Designing a minibinder against a Phyllobacterium metallo-endopeptidase

A phenylalanine on one of the target's helices was the landmark of this site, with side chains from both helices of the starting binder gathered around it. The target was an ImmA/IrrE family metallo-endopeptidase from Phyllobacterium, possibly a single domain of it. All structures and binding outcomes here were computed, not measured.

Target: MNIALAREMMVYAADLLKYRCPNDPPEIRVEPDLKCLGQIRWSWLRPPVITLRHWRDGNLKDQGVLVHELAHHVQRENGVDMTDNVSYQYDKTEVEAITAQCRWLQSKGENPRDQLSEASIFKMTGDREFAKMEWLDSQPIGARFNTRRISGDFALR

Starting binder: MSEEEKEKRREELEEKIKEYRKKMKKIWRQIFLNKVLANISDPEKSREVRKENRENHRKFDKLMDEKDKALIELESL

That phenylalanine was Phe130. The first helix of the 77-residue binder ran past it and on to the target's Val95, Ile98 and Thr99, while the second reached toward Asp137 and Arg144. Each round made replacements in the template, the best design so far, and was judged against it.

1. Changing aspartate 68 to asparagine and glutamate 75 to arginine gave a variant predicted to bind about as strongly as the template. Both lay on the binder's second helix. Position 68 lost its salt bridge to the target's Arg144, and Arg75 gave up Ile141 while bringing positive charge near Arg144. The original contacts seemed dispensable here, but the template stayed.

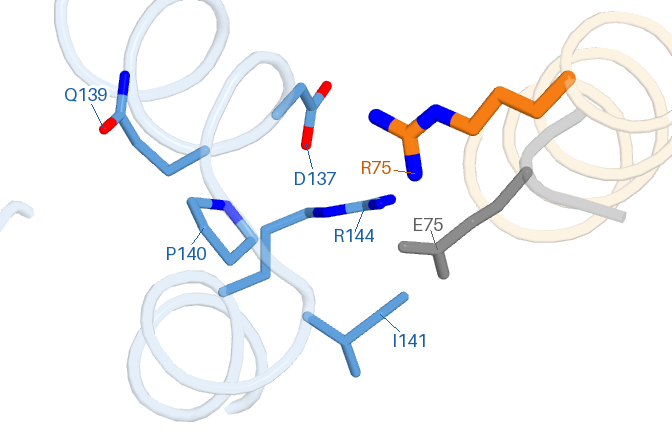
Glutamate 75 to arginine near Ile141 and Arg144, with the old side chain gray, the new one orange and target residues blue. These views use one predicted model apiece and draw its polar contacts as dashes; the text goes by what most predictions agree on, which may be fewer bonds.

2. The variant with lysine 35 to glutamate and asparagine 39 to histidine, both on the first helix, showed far poorer predicted binding. Glu35 kept the target's Val95 and added Phe154. His39 still touched Thr99 but lost the hydrogen bond to it, perhaps because a ring cannot place its polar atoms as the small amide did.

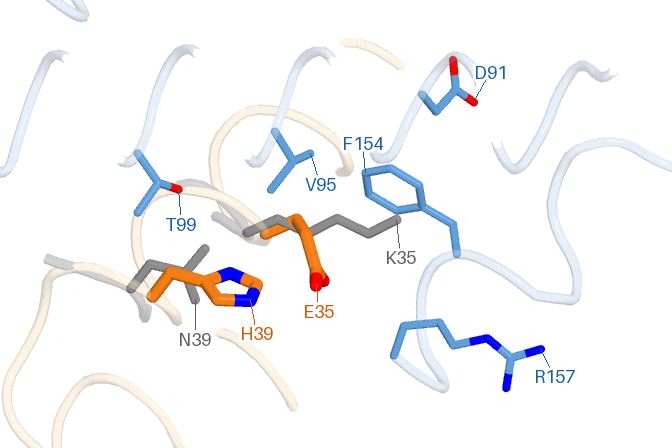
Asparagine 39 to histidine and lysine 35 to glutamate, with the target's Val95, Thr99 and Phe154.

3. If lysine 67 were changed to glutamate and glutamate 75 to tyrosine, binding would probably be severely compromised. No reliable bound arrangement emerged. Lys67 had formed a salt bridge with the target's Asp137, which a glutamate might repel, though the bulky tyrosine beside Ile141 could also have contributed.

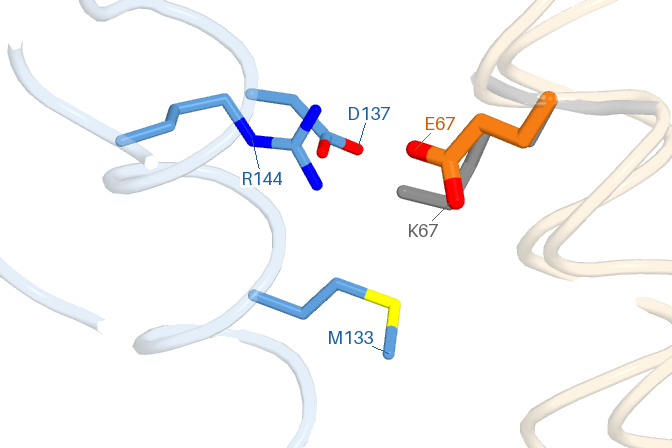
Lysine 67 to glutamate, laid onto the template's pose beside the target's Met133, Asp137 and Arg144.

4. For leucine 33 to glutamine with leucine 71 to glycine, the computed outcome was negative. The binder shifted: Gln33 left the target's Phe122 and hydrogen-bonded to the backbone of Arg113 and Leu116, while Gly71, lacking a side chain, lost Asp137. The binder's Arg21 also lost its salt bridge to Asp137, and new contacts with Ile141 apparently did not compensate.

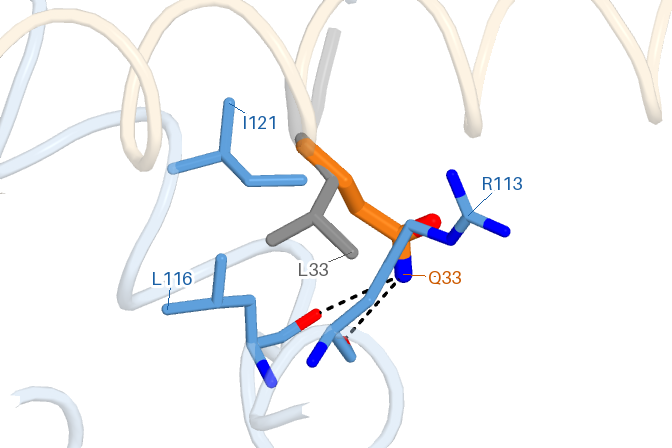
Leucine 33 to glutamine near the target's Arg113, Leu116 and Ile121, with the old binder laid onto the new pose.

5. With tryptophan 28 to tyrosine and lysine 35 to glutamate, the binder was predicted to bind more strongly than the template. Trp28 had rested against the target's Asp91, Glu129 and Phe130. Tyr28 left Phe130, hydrogen-bonded to Asp91 and added Tyr88, Thr125 and Ile150, so a smaller ring with a hydroxyl seemed to suit this partly acidic spot. Glu35 again reached Phe154, casting suspicion on the histidine in round 2. Both replacements entered the template.

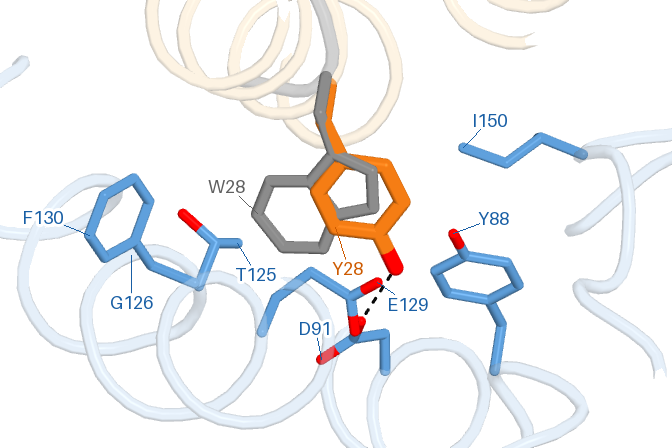
Tryptophan 28 to tyrosine among the target's Tyr88, Asp91, Glu129, Phe130 and Ile150.

6. The variant combining phenylalanine 32 to tyrosine, glutamate 35 to aspartate and aspartate 61 to alanine showed poorer modelled binding. Tyr32 kept the target's Val95 and Ile98 but lost Asp91 and Thr125. The shorter Asp35 traded Val95 and Phe154 for Tyr90, and Ala61 lost Arg149. The binder's Tyr28 also lost its hydrogen bond to Asp91, suggesting that these neighbours on the first helix depended on one another.

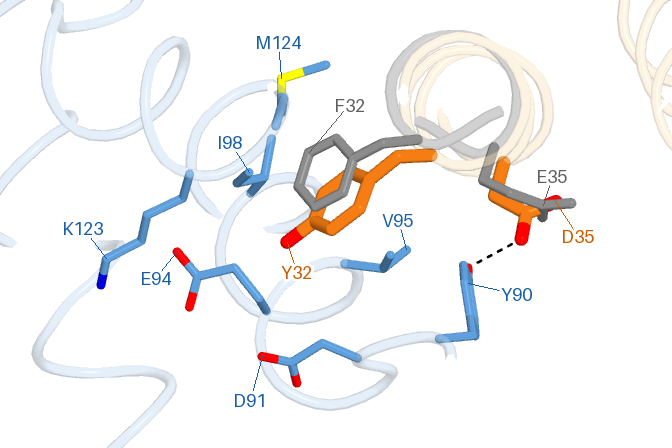
Phenylalanine 32 to tyrosine and glutamate 35 to aspartate, with the target's Tyr90, Asp91, Val95 and Ile98.

7. Changing arginine 21 to histidine, aspartate 65 to leucine and leucine 71 to methionine would probably compromise binding. His21 made a hydrogen bond to the target's Asp137 in place of a salt bridge, and no longer reached Phe130. Leu65 could not maintain the salt bridge to Arg149, and Met71 lost Arg144. Weaker charge pairing on both helices was a plausible cause.

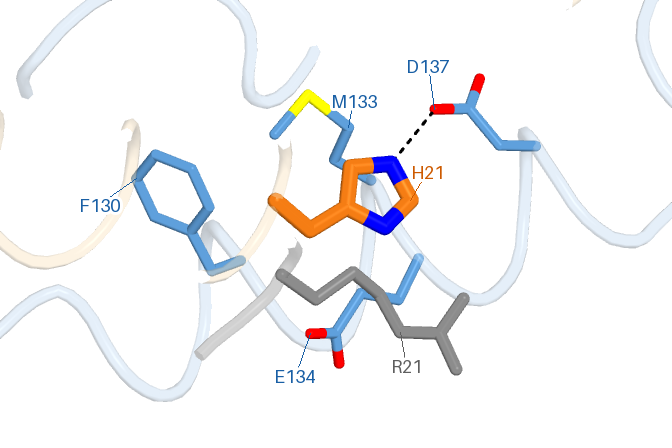
Arginine 21 to histidine beside the target's Phe130, Met133, Glu134 and Asp137.

8. Leucine 33 to proline with aspartate 65 to glutamate was computed to be strongly negative for binding. Pro33 exchanged the target's Leu116 for Ile121, and proline, having no backbone amide hydrogen, may have distorted the first helix. Glu65 lost Arg149 despite keeping its charge, so length may have mattered there too.

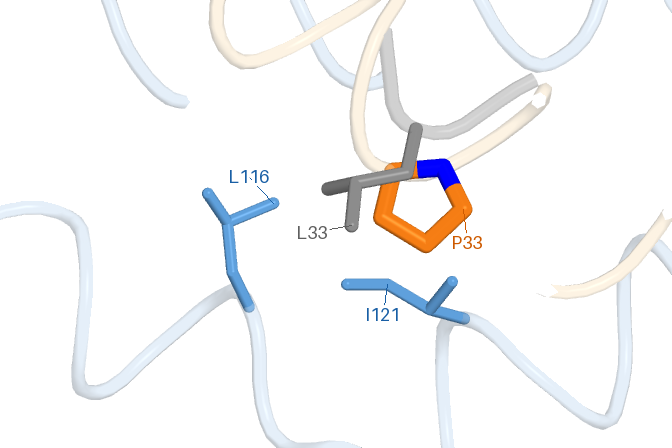
Leucine 33 to proline near the target's Leu116 and Ile121.

9. The variant carrying histidine 57 to tyrosine, phenylalanine 60 to tyrosine and aspartate 68 to valine was predicted to bind more strongly than the template. Along the second helix, Tyr57 kept the target's Ile150 and Ser151 and added Phe154. Tyr60 stayed against Ile150 while its new hydroxyl hydrogen-bonded to Tyr88 and Glu129. Asp68 had only grazed Arg149, whereas Val68 found a hydrophobic partner in Phe145. Any of these could have helped, and all were carried forward.

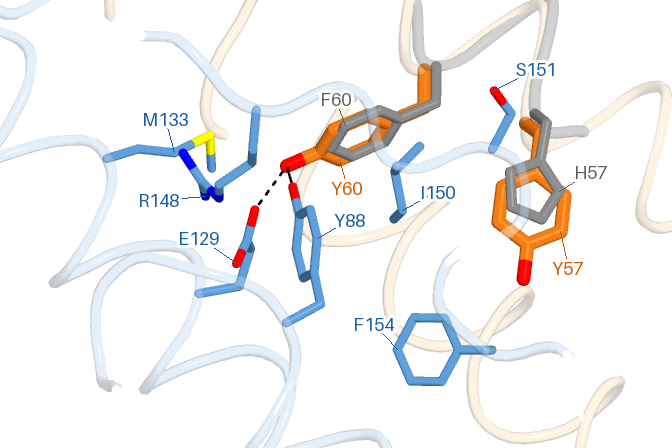
Histidine 57 to tyrosine and phenylalanine 60 to tyrosine, with the target's Tyr88, Glu129, Ile150 and Phe154.

10. The tyrosine 28 to leucine, lysine 67 to tyrosine variant showed much poorer predicted binding. Leu28 touched the target's Glu129, Phe130 and Ile150 but lost Tyr88, Thr125 and the hydrogen bond to Asp91, which it had no polar group to make. Tyr67 offered Asp137 a hydrogen bond instead of a salt bridge.

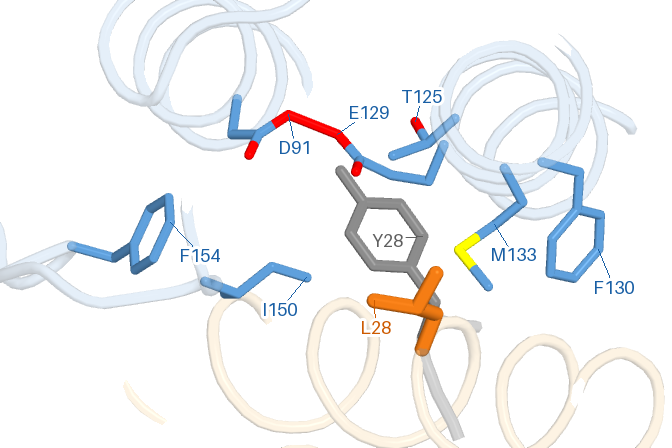
Tyrosine 28 to leucine among the target's Asp91, Thr125, Glu129, Phe130 and Ile150.

11. Were tyrosine 28 changed to methionine, phenylalanine 32 to histidine and lysine 67 to tyrosine, binding would probably suffer badly. The complex could not be modelled with confidence. The changes removed Tyr28's hydroxyl and Lys67's charge, and put a smaller, polar ring where Phe32 had covered the target's Val95, Ile98 and Phe122; their effects could not be separated.

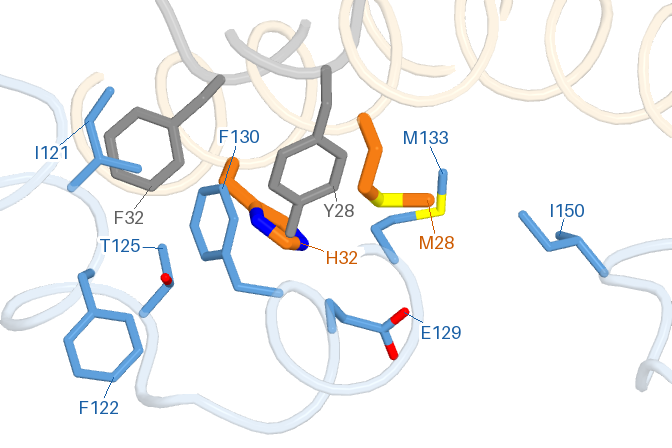
Phenylalanine 32 to histidine and tyrosine 28 to methionine, with the target's Phe122, Thr125, Glu129 and Phe130.

12. For glutamate 35 to arginine, aspartate 65 to asparagine and isoleucine 72 to leucine, the computed outcome was strongly negative. Arg35 kept the target's Val95 but lost Phe154, as did the binder's Tyr57. Neutral Asn65 let go of Arg149, and Leu72 held Ile141 but not Phe145. The binder's grip on this target loop seemed to loosen all along its length.

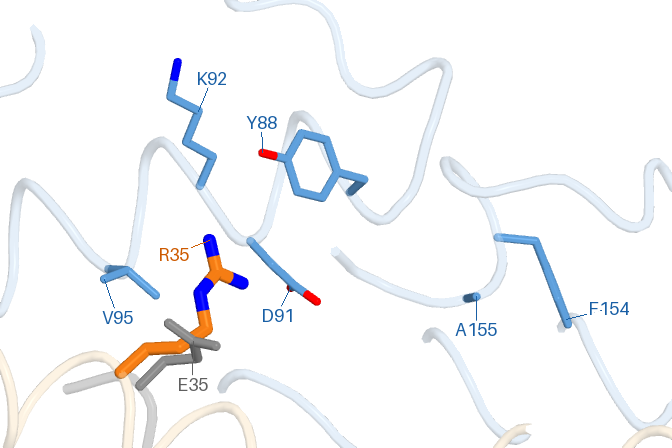
Glutamate 35 to arginine near the target's Asp91, Lys92, Val95 and Phe154.

13. With tyrosine 28 to lysine and asparagine 39 to glutamine, the binder was predicted to bind far less strongly, and no trustworthy complex was obtained. Lysine might have paired with the target's Asp91 or Glu129, but presumably could not fill the ring's place. The longer glutamine may also have upset the hydrogen bond to Thr99.

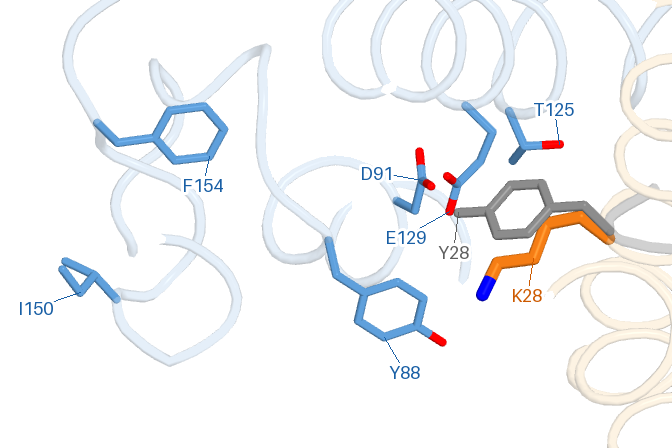
Tyrosine 28 to lysine among the target's Tyr88, Asp91, Glu129 and Ile150.

14. The variant with isoleucine 40 to alanine, valine 68 to methionine and glutamate 75 to valine showed far poorer computed binding. Its placement was again uncertain. Ile40 had nestled against the target's Thr99, Cys102 and Arg103, where alanine would probably leave a gap. Val68's fit against Phe145 and Glu75's salt bridge to Arg144 were also at stake.

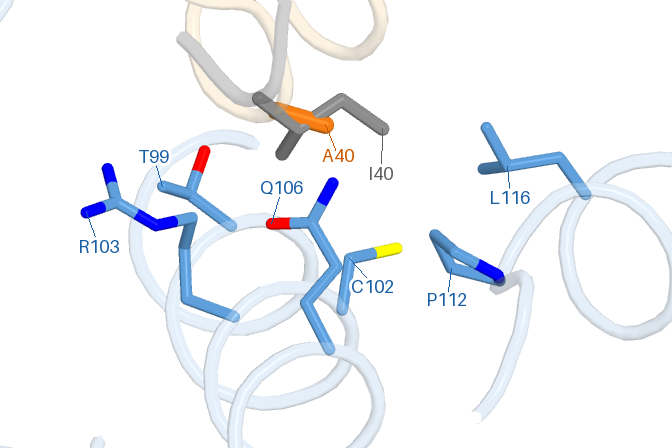
Isoleucine 40 to alanine, laid onto the template's pose beside the target's Thr99, Cys102, Arg103 and Gln106.

15. Changing arginine 21 to phenylalanine, arginine 29 to glutamine and glutamate 75 to aspartate would probably impair binding. Phe21 preserved the contacts with the target's Phe130, Met133 and Glu134 but not the salt bridge to Asp137, hinting, like round 7, that the charge mattered. Gln29 moved from Gly126 to Phe122, Asp75 kept Arg144 but lost Ile141, and the binder's Tyr60 lost its hydrogen bond to Glu129.

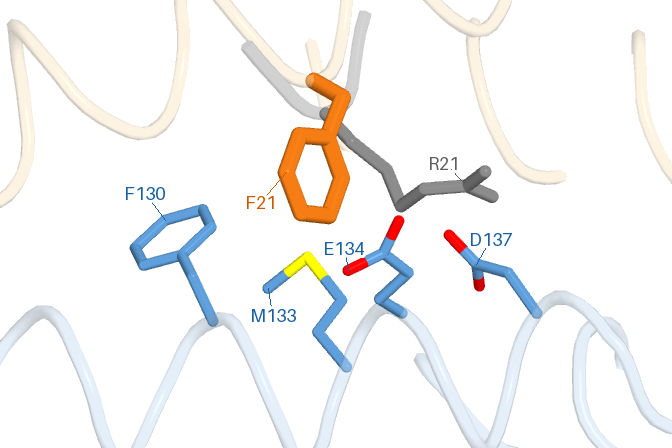
Arginine 21 to phenylalanine beside the target's Phe130, Met133, Glu134 and Asp137.

16. Isoleucine 31 to leucine, leucine 37 to phenylalanine and lysine 67 to arginine together were computed to be strongly negative for binding. Leu31 only brushed the target's Ile150 and Phe154, where isoleucine had sat firmly, and Phe37 lost a marginal contact with Leu116. Yet Arg67 kept the Asp137 salt bridge and added hydrogen bonds to Thr147 and the Arg144 backbone. The contacts did not readily explain so large a drop.

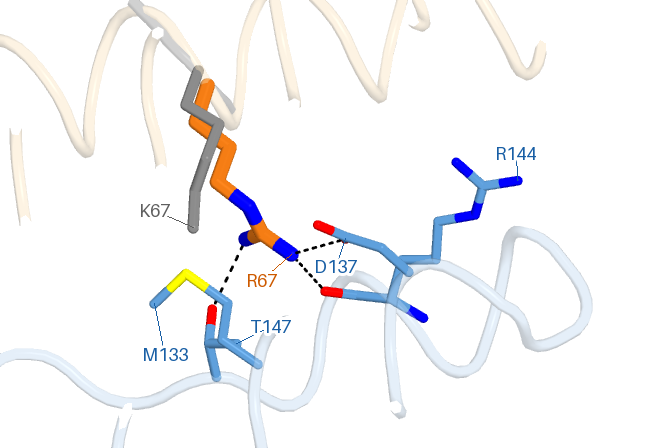
Lysine 67 to arginine near the target's Asp137, Arg144 and Thr147, with the old binder laid onto the new pose.

17. The tyrosine 57 to phenylalanine, glutamate 75 to aspartate variant was predicted to bind less strongly than the template. Phe57 made no lasting contact where tyrosine had met the target's Ile150, Ser151 and Phe154, although no hydrogen bond from the hydroxyl had been seen to explain this. Asp75 now kept Ile141 and lost Arg144; as in round 15, the shorter acid did not manage both.

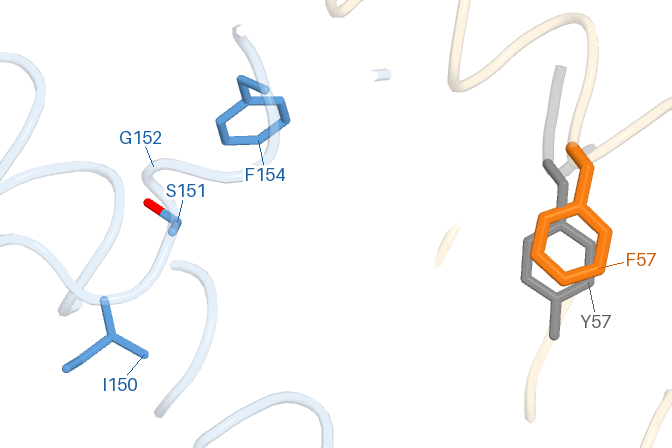
Tyrosine 57 to phenylalanine beside the target's Ile150, Ser151 and Phe154.

The best design was the template from round 9, carrying Tyr28, Glu35, Tyr57, Tyr60 and Val68. Its interface was modelled with confidence, and it was predicted to bind far better than the starting binder.

Final binder: MSEEEKEKRREELEEKIKEYRKKMKKIYRQIFLNEVLANISDPEKSREVRKENRENYRKYDKLMDEKVKALIELESL

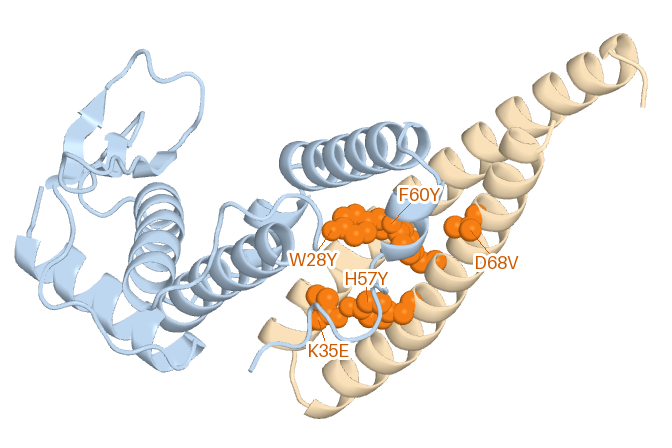
The final complex, with the target pale blue, the binder pale orange and the side chains that differ from the start as orange spheres.

For this target, the predictions favored a first helix anchored by Tyr28, its hydroxyl bonded to the target's Asp91, and by Phe32 against Val95, Ile98 and Phe122. Hydrophobic side chains at binder positions 33, 36 and 40 continued that surface, with the small amide of Asn39 bonded to Thr99.

They also favored covering the target's loop around Ile150 and Phe154 with the binder's Ile31, Glu35, Tyr57 and Tyr60, the last also bonding to Tyr88 and Glu129, and meeting Phe145 with branched hydrophobic residues at 68 and 72. The preferred charges were Arg21 and Lys67 facing the target's Asp137, Asp65 facing Arg149 and, less certainly, Glu75 facing Arg144.

Designs fared worse in the predictions with a non-aromatic residue at 28, a more polar ring at 32, a larger side chain at 39, alanine at 40, proline or glycine within a helix, or no positive charge at 21 or 67. Even conservative replacements often lost contacts. Since every round changed several residues, each of these preferences remained an inference.